A minibinder against Paenibacillus Hfq

We started from a 69-residue minibinder lying across the RNA-binding protein Hfq from an unclassified Paenibacillus. The structures and effects that follow all came from computation, and none was confirmed by experiment.

The target sequence: MKHNKPIIQDHFLNQCRKERTLLRIYLKNGVPINGHLTEYDSFTLLILDNGKQHFIYKQAVASIIPVKPIILPPMEILEHGDRQDRFFTQCQAGKIPLTVYLISGKPLIGTISHFDTFTMVLNGKGGQQSFIYKHAVSTISPARKVTIK

The starting binder: DEDVTFTFDRSPEVQKIEDEIKLLLYLWDKGDKSDEIKKEIYRLARELKKIVNEDSYNYVAKFIDFVIN

Structure prediction before any mutation:
């Protein structure tokens, strides 16, 4: 039925909605929106912020930082993935710190815990969890050399 | 042993084309699943392929495939 599922994104967003986790959402332009997720679909998020609703297109979003980390299911190893998948798999396995530069210029530093076709999750300093849309990423740099294959 | 980084093309021209593709994908997904819209999406994807690196193009191609197929 489904050919390509954003498995990690779906788990992350669904859990945020169910638990009404307070989120800090950074748009591509760097503007923060605080609130909790009430609804979402493939293209949109609906955020409630002190009685105010924000209808947000995912294309405008760079990252989402929940106040409380979201527990995500374990990932399977992608042995036959493309070059990027293999890079992320090795960084995950080796706990290699990444610097992810967002289109806004903001750097996010951490180890990658989860990823799918369109998103990644970094665990950073102080236990901060950053859910990142790949569409808002300019550069991904590992702290140590990574050999793909 | 090669150093690996991923750099994505985020110039204003590239972002404009990506925004157009995603708008058409939204319209296709929510409304008329016409061959005309689909053809325009792939035309824009071919134009994007000419001006961006492989990693940038592959992301967009996968997103198009996810929405359409």
């Amino acid at each position: 039925m489904k050919h390509n599922k954003p498995i990690i994104q779906d788990h992350f967003l669904n859990q945020c909605r169910k638990e009404r986790t307070l989120l800090r959402i950074y748009l591509k332009n760097g503007v923060p929106i605080n609130g909790h997720l009430t609804e979402y679909d493939s293209f949109t998020l609906l955020i409630l912020d002190n009685g105010k609703q924000h209808f947000i297109y995912k294309q405008a979003v760079a990252s989402i930082i929940p106040v409380k980390p979201i527990i995500l299911p374990p990932m399977e190893i992608l042995e036959h993935g493309d070059r990027q998948d293999r890079f992320f798999t090795q960084c995950q396995a080796g706990k290699i710190p990444l610097t992810v530069y967002l289109i806004s210029g903001k750097p996010l530093i951490g180890t990658i815990s989860h990823f799918d076709t369109f998103t990644m999750v970094l665990n950073g300093k102080g236990g901060q969890q950053s859910f990142i849309y790949k569409h808002a990423v300019s550069t991904i740099s590992p702290a140590r050399k990574v050999t793909i294959k | 042993d090669e150093d690996v980084t991923f750099t994505f093309d985020r110039s204003p021209e590239v972002q404009k084309i990506e925004d157009e593709i995603k708008l058409l994908l939204y319209l296709w997904d929510k409304g008329d699943k016409s061959d005309e819209i689909k053809k325009e999406i792939y035309r824009l994807a071919r134009e994007l392929k000419k001006i961006v690196n492989e990693d940038s193009y592959n992301y967009v191609a996968k997103f198009i495939d996810f929405v359409i197929n």

A short binder strand paired with a target strand, Phe6 and Phe8 hydrogen bonding through their backbones to target Ile140 and Ser138. Just beyond it, binder Arg10 bonded to the backbone of target Lys134, His135 and Val137. The binder's first helix lay over target Phe43, Tyr57 and Gln59, and its third over target Phe43 and Phe118. Each candidate was made from, and compared with, the best design up to that point, which I will call the template.

1. There was reason to expect that F8Y weakened binding. Binder Tyr8 kept the strand pairing and hydrogen bonded to target Gln84, but lost side-chain contact with target Ser138 and Ile140. The hydroxyl probably cost more in nonpolar fit than its bond repaid.

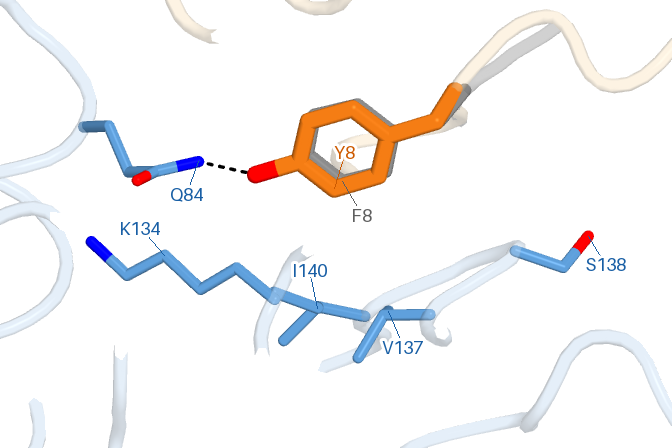
F8Y beside target Gln84, Val137, Ser138 and Ile140, with the old side chain gray, the new one orange and the target's residues blue. Only one of the repeated predictions is pictured each time, with dashes for its possible hydrogen bonds; the description keeps to bonds found in a majority of the models.

2. The F6Y/D29F/N69H change decreased the binder's predicted affinity. On the binder, Phe29 spread over target Asp41, Ser42 and Phe43, while His69 only grazed the target. Binder Tyr6 lost touch with target Arg83, and the first helix gave up hydrogen bonds to target Gln59 and His135. Those losses may have outweighed the broader contact.

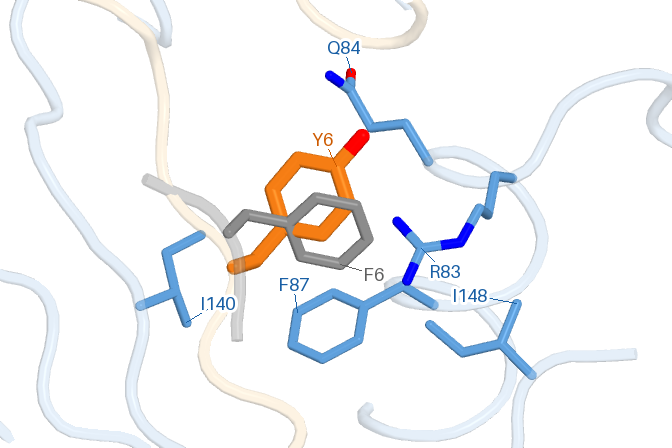
F6Y among target Arg83, Gln84, Phe87 and Ile140.

3. For V4G/Y26F/F63M, the computed result was much weaker binding. Binder Val4 had rested against target Phe87 and Ile148, and glycine, with no side chain, left that greasy patch largely uncovered. Binder Phe26 kept its partners, while Met63 lost target Phe43. The missing valine was a plausible cause, though it was not tested alone.

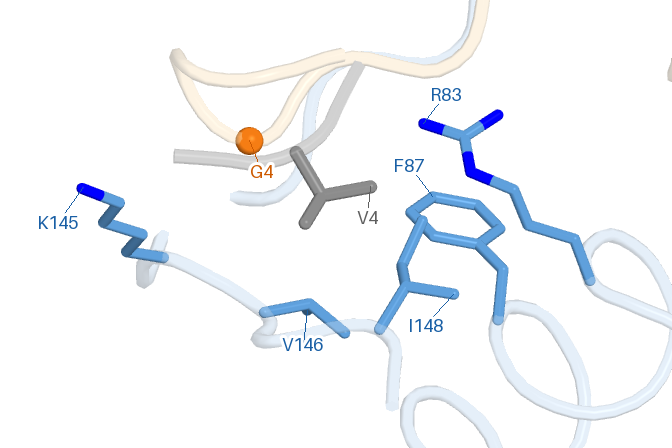
V4G near target Phe87, Val146 and Ile148.

4. The binding outlook for K22Y was likely positive. In the first helix, binder Lys22 had hydrogen bonded to target Gln59 and His135; tyrosine gave up those bonds and simply leaned on Gln59. Binder Asp19 and Asp55 lost polar contacts too, so the contacts did not explain the gain, though a ring may have covered this surface better than a flexible, charged chain. This became the template.

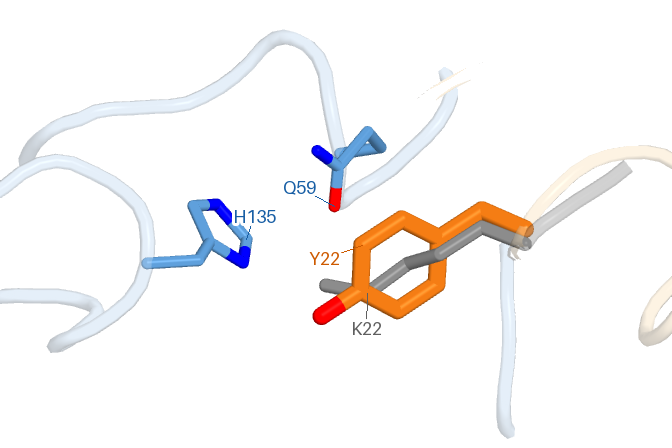
K22Y beside target Gln59 and His135.

5. Relative to the template, R10N/L25M/F63V made the predicted interaction much weaker. Binder Asn10 still touched target Ile103, but lost arginine's hydrogen bonds to the target backbone, presumably for lack of reach. Binder Met25 stayed on target Phe43, while Val63 withdrew from it. I suspected the arginine most, although the mutations came together.

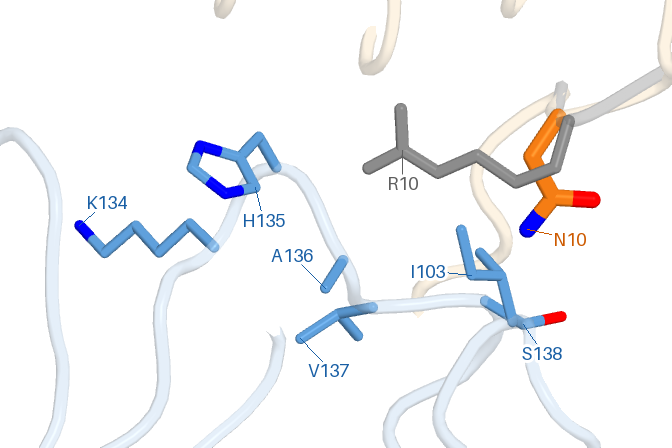
R10N facing target Ile103, Lys134, His135 and Val137.

6. We had reason to expect weaker binding from Y59F. In the binder's third helix, phenylalanine met the same target residues as tyrosine: Phe118, Lys134 and His135. The contacts gave no explanation, though the hydroxyl may have suited this partly polar site.

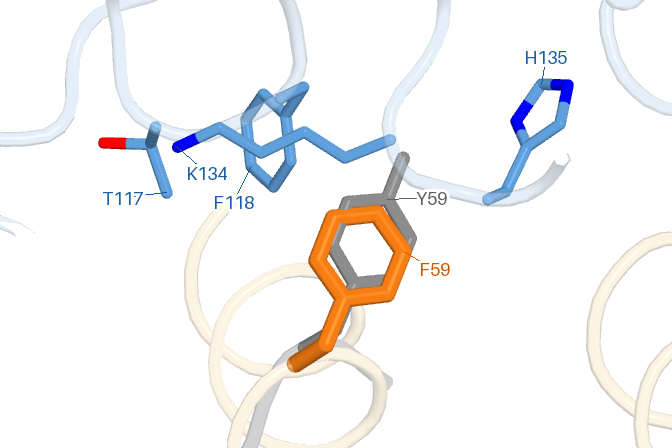
Y59F against target Phe118, Lys134 and His135.

7. Within the binder, E2Q/L25H/Y26H/F63Y greatly decreased the modelled affinity. Binder Gln2 made no lasting contact. Binder His25 and His26 both touched target Phe43, but His26 lost target Tyr57, and binder Tyr63 and Val67 came away from Phe43. Thinner, more polar cover over these target rings may have been responsible.

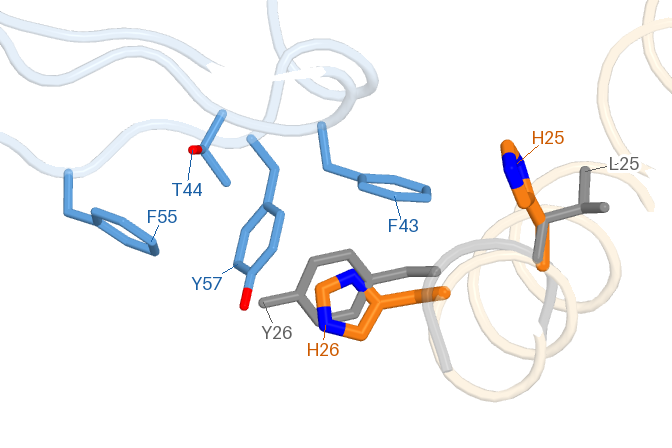
Y26H and L25H near target Phe43 and Tyr57.

8. Much weaker binding was computed for F6Y/D29K/N69D. Binder Tyr6 kept its contacts and added hydrogen bonds to the backbone of target Arg83 and Gln84. Binder Lys29 lay on target Phe43 as aspartate had, and Asp69 stayed clear. The contacts did not account for the drop, but Tyr6 had now appeared in a second unfavorable candidate.

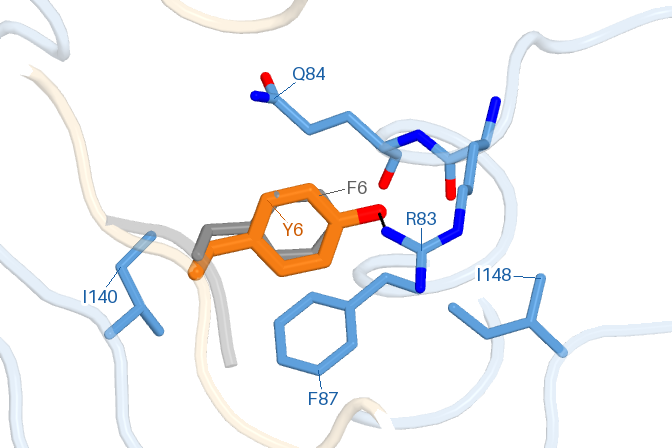
F6Y beside target Arg83, Gln84 and Phe87.

9. For T5V/F6I/Y26H/D55E, the binding outlook was likely favorable. Binder Ile6 traded contact with target Gln84 for Ile140 and kept Phe87, plausibly a good fit for a branched, nonpolar strand residue. In the third helix, binder Glu55, longer than aspartate, formed a salt bridge with target Arg83 and a hydrogen bond with Gln84. Binder Val5 only brushed the target, and His26 kept tyrosine's partners. No mutation could be credited alone, and all were carried into the new template.

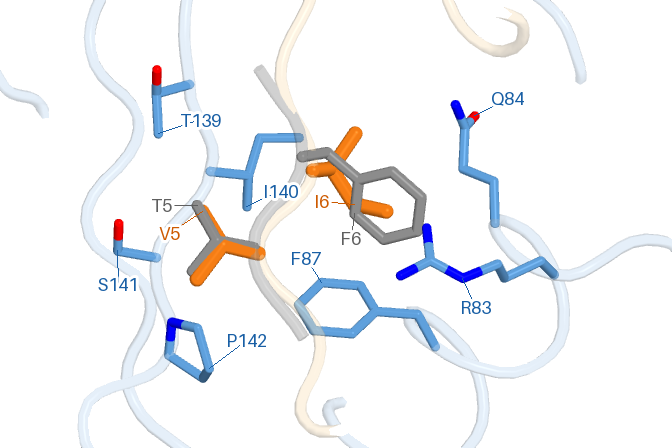
F6I and T5V alongside target Phe87, Thr139, Ile140 and Ser141.

10. Against this template, Y59F made the predicted interaction weaker. The binder's ring again kept its neighbors. Binder Lys62 and Phe66 picked up target Asn4, while Glu55 lost its salt bridge to target Arg83. Seeing the same result in two backgrounds suggested that the hydroxyl mattered, though its role remained unclear.

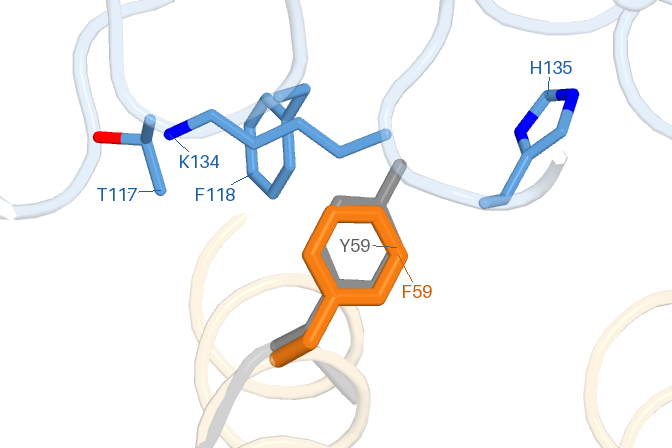
Y59F near target Thr117, Phe118, Lys134 and His135.

11. There was reason to expect far weaker binding with F8K/Y22F/L25I/D29H. The candidate could not be placed reliably on the target, so its contacts were unknown. Binder Phe8 had rested on target Val137, and the other mutated residues on target Gln59 or Phe43. A charge at the nonpolar strand site was one possible cause.

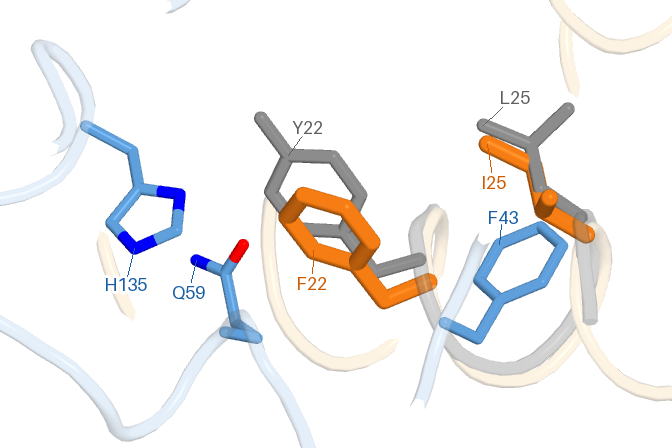
Y22F and L25I, overlaid on the template's pose, near target Phe43 and Gln59.

12. The V4L/F8Y/L25I change sharply decreased predicted affinity. Binder Leu4 and Ile25 kept the old partners, and Tyr8 again bonded to target Gln84. Elsewhere, binder Gln15 lost target Ile103 and His26 lost target Tyr57. F8Y had been unfavorable alone and probably contributed, while the reshaped aliphatic side chains may have added to the cost.

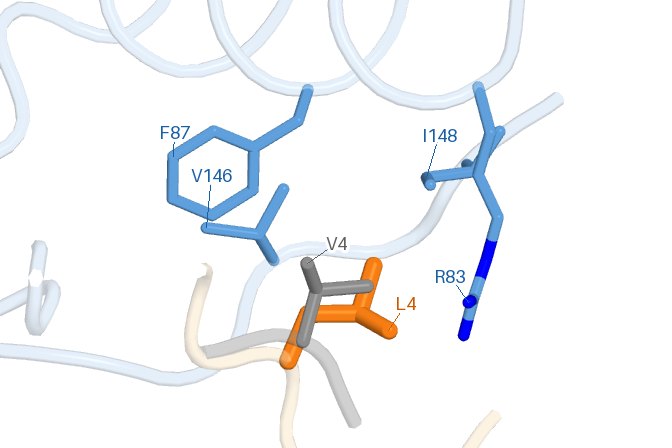
V4L against target Phe87 and Ile148.

13. The computation for V4W/R10Y/E55N gave weaker binding. Binder Trp4 extended its contact to target Arg83, but Asn55, being uncharged, lost the salt bridge to that residue. Binder Tyr10 made none of arginine's hydrogen bonds to the target backbone. The extra bulk apparently could not make up for these polar losses.

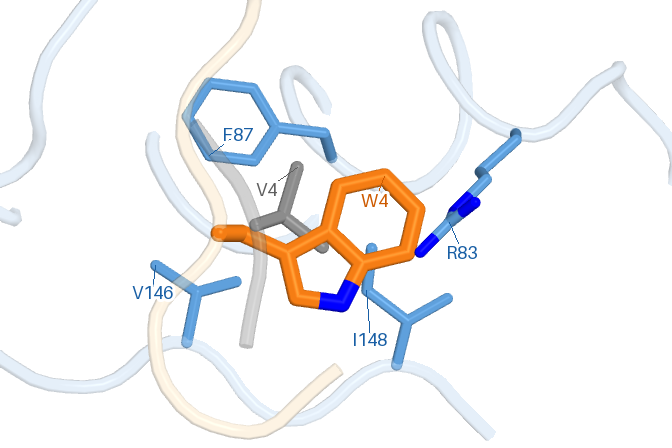
V4W among target Arg83, Phe87 and Ile148.

14. The predicted binding outlook for E2S/V5N/I6Y was strongly negative. Binder Ser2 bonded to the backbone of target Val146, and Asn5 settled against target Thr139 and Ser141. However, binder Tyr6 exchanged side-chain contact with target Ile140 for Gln84, and Val4 lost target Phe87. The new polar contacts may have been poor compensation for a looser nonpolar cluster.

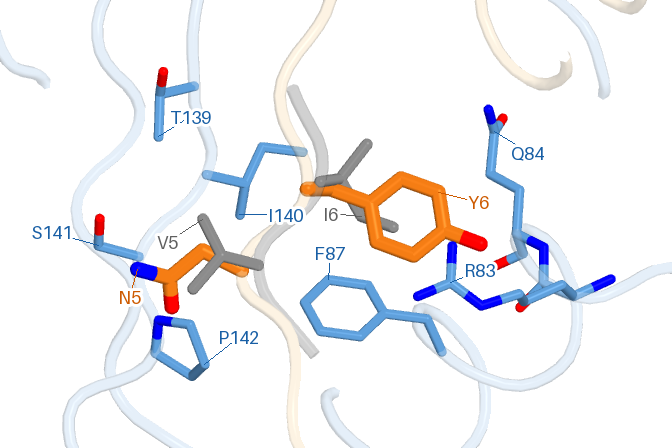
I6Y and V5N near target Gln84, Phe87, Thr139, Ile140 and Ser141.

15. Compared with the template, D3S/D29K/F63K made the modelled interaction stronger. Binder Ser3 replaced a salt bridge to target Lys145 with a hydrogen bond to the backbone of Val146, and binder Asp1 now bonded to Lys145, perhaps securing the N-terminus. Binder Lys29 stayed on target Phe43, while Lys63 kept only target Phe118, so an aromatic ring was evidently dispensable at position 63. Binder Asp19 and Tyr22 also gained hydrogen bonds, to target Gln59 and the Phe43 backbone. The individual contributions were unresolved, and the whole set went forward as the template.

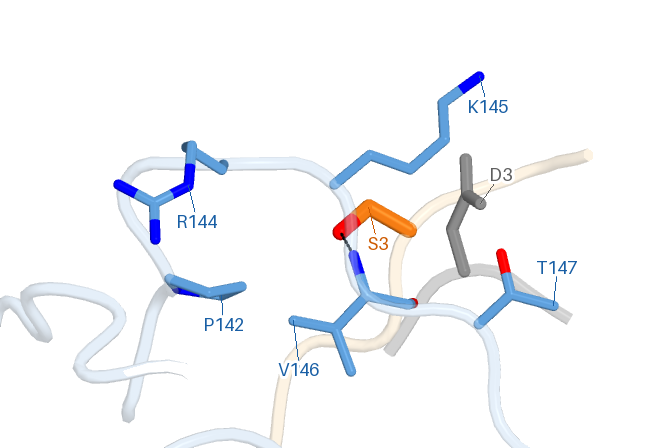
D3S beside target Lys145, Val146 and Thr147.

16. We had grounds to expect that F8K/Y22W/H26M/Y59Q made binding much weaker. No trustworthy arrangement of the complex emerged. In the template, binder Tyr22 and His26 had covered target Phe43 and Tyr57, and Tyr59 had met target Phe118. Any of the mutations could have mattered, although F8K was shared with candidate 11, which was equally hard to place.

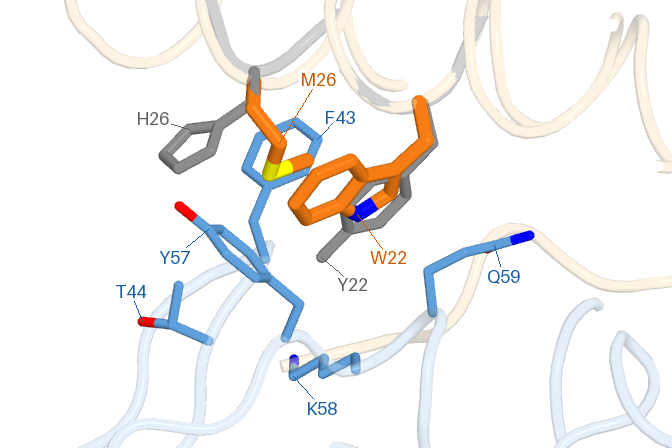
Y22W and H26M, superimposed on the template's pose, near target Phe43, Tyr57 and Gln59.

17. In the binder, E18S/H26V/K63W lowered the computed affinity. Binder Ser18, like glutamate, only skimmed target Gln59. Binder Val26 still met target Phe43 and Tyr57, and Trp63 regained Phe43. The contacts left the result unexplained, though the smaller valine may have covered those rings less well.

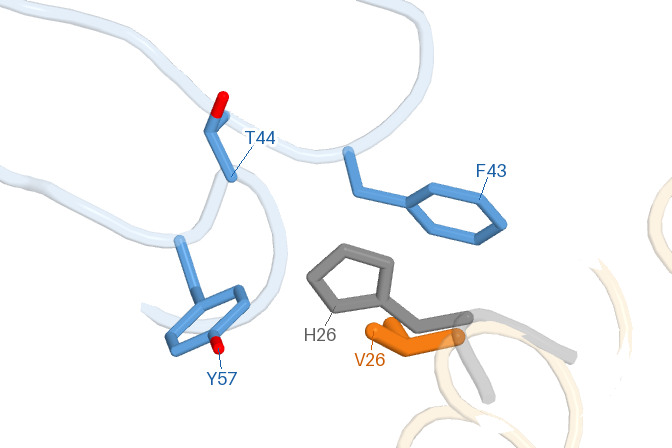
H26V against target Phe43 and Tyr57.

18. Essentially unaltered binding was computed for K62R. In the third helix, binder Arg62 kept the salt bridge to target Asp82 and the contact with Thr117, while exchanging target Asn4 for His3. Either long, positive side chain seemed to serve, and the template kept its lysine.

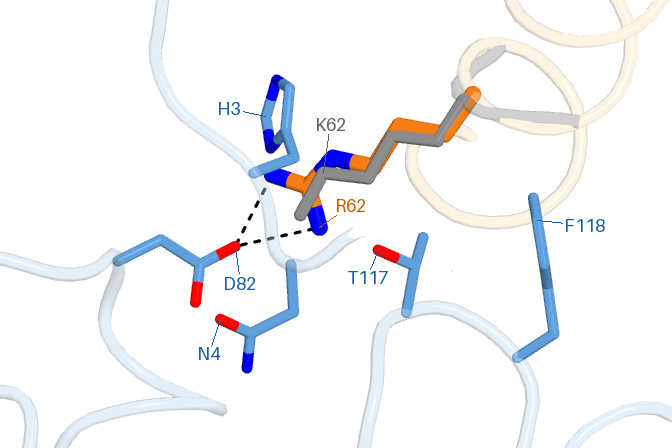
K62R among target His3, Asn4, Asp82 and Thr117.

19. For S3F/I6H/V67I/N69Q, the predicted binding outlook was strongly negative. The position of the binder was too uncertain to read contacts from. The mutations removed binder Ser3, which had bonded to target Val146, and put a polar ring where Ile6 had met target Phe87 and Ile140. Either might have unsettled the strand, but the C-terminal mutations could not be ruled out.

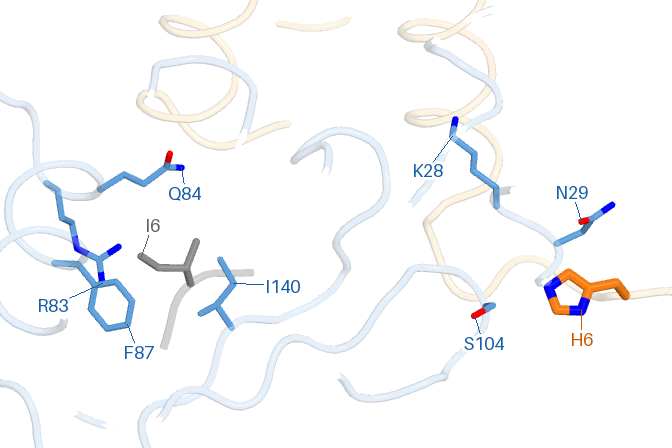
I6H, laid over the template's pose, near target Gln84, Phe87 and Ile140.

The best design was therefore candidate 15, carrying D3S/T5V/F6I/K22Y/Y26H/D29K/D55E/F63K. It was predicted to bind far better than the starting design, and its interface was modelled with confidence.

Its sequence: DESVVITFDRSPEVQKIEDEIYLLLHLWKKGDKSDEIKKEIYRLARELKKIVNEESYNYVAKKIDFVIN

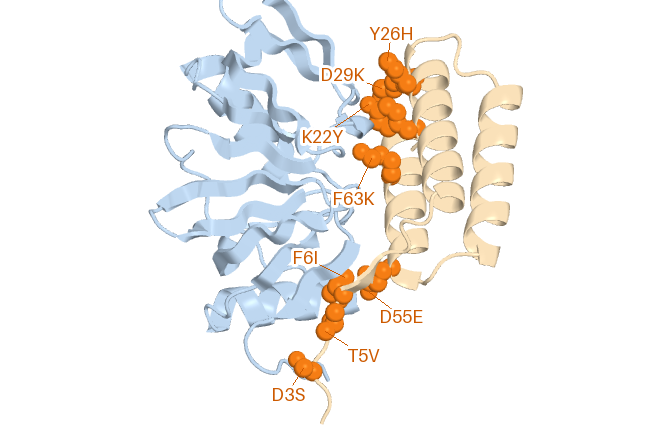
The whole final complex, with the target pale blue, the binder pale orange and the side chains that differ from the start as orange spheres.

So what did this target want? The predictions favored a binder strand paired with target Ser138 and Ile140 and flanked by nonpolar side chains: Val4 and Ile6 against target Phe87, and Phe8 against target Val137. They favored binder Ser3 and Arg10 at either end, hydrogen bonding to the target backbone. On the binder's helices, they favored Tyr22, Leu25 and His26 around target Phe43 and Tyr57, and Tyr59, with its hydroxyl, beside target Phe118 and His135. Charges fitted where they found partners, with binder Glu55 facing target Arg83 and lysine or arginine at binder position 62 facing target Asp82.

The clearest mutations to avoid were F8Y and Y59F, each predicted to weaken binding on its own. With less certainty, since they came in combinations, the predictions also disfavored glycine at binder position 4, tyrosine or histidine at 6, lysine at 8, and replacing Arg10 or Leu25. An added hydrogen bond or a larger side chain was not, by itself, a reliable sign of tighter predicted binding.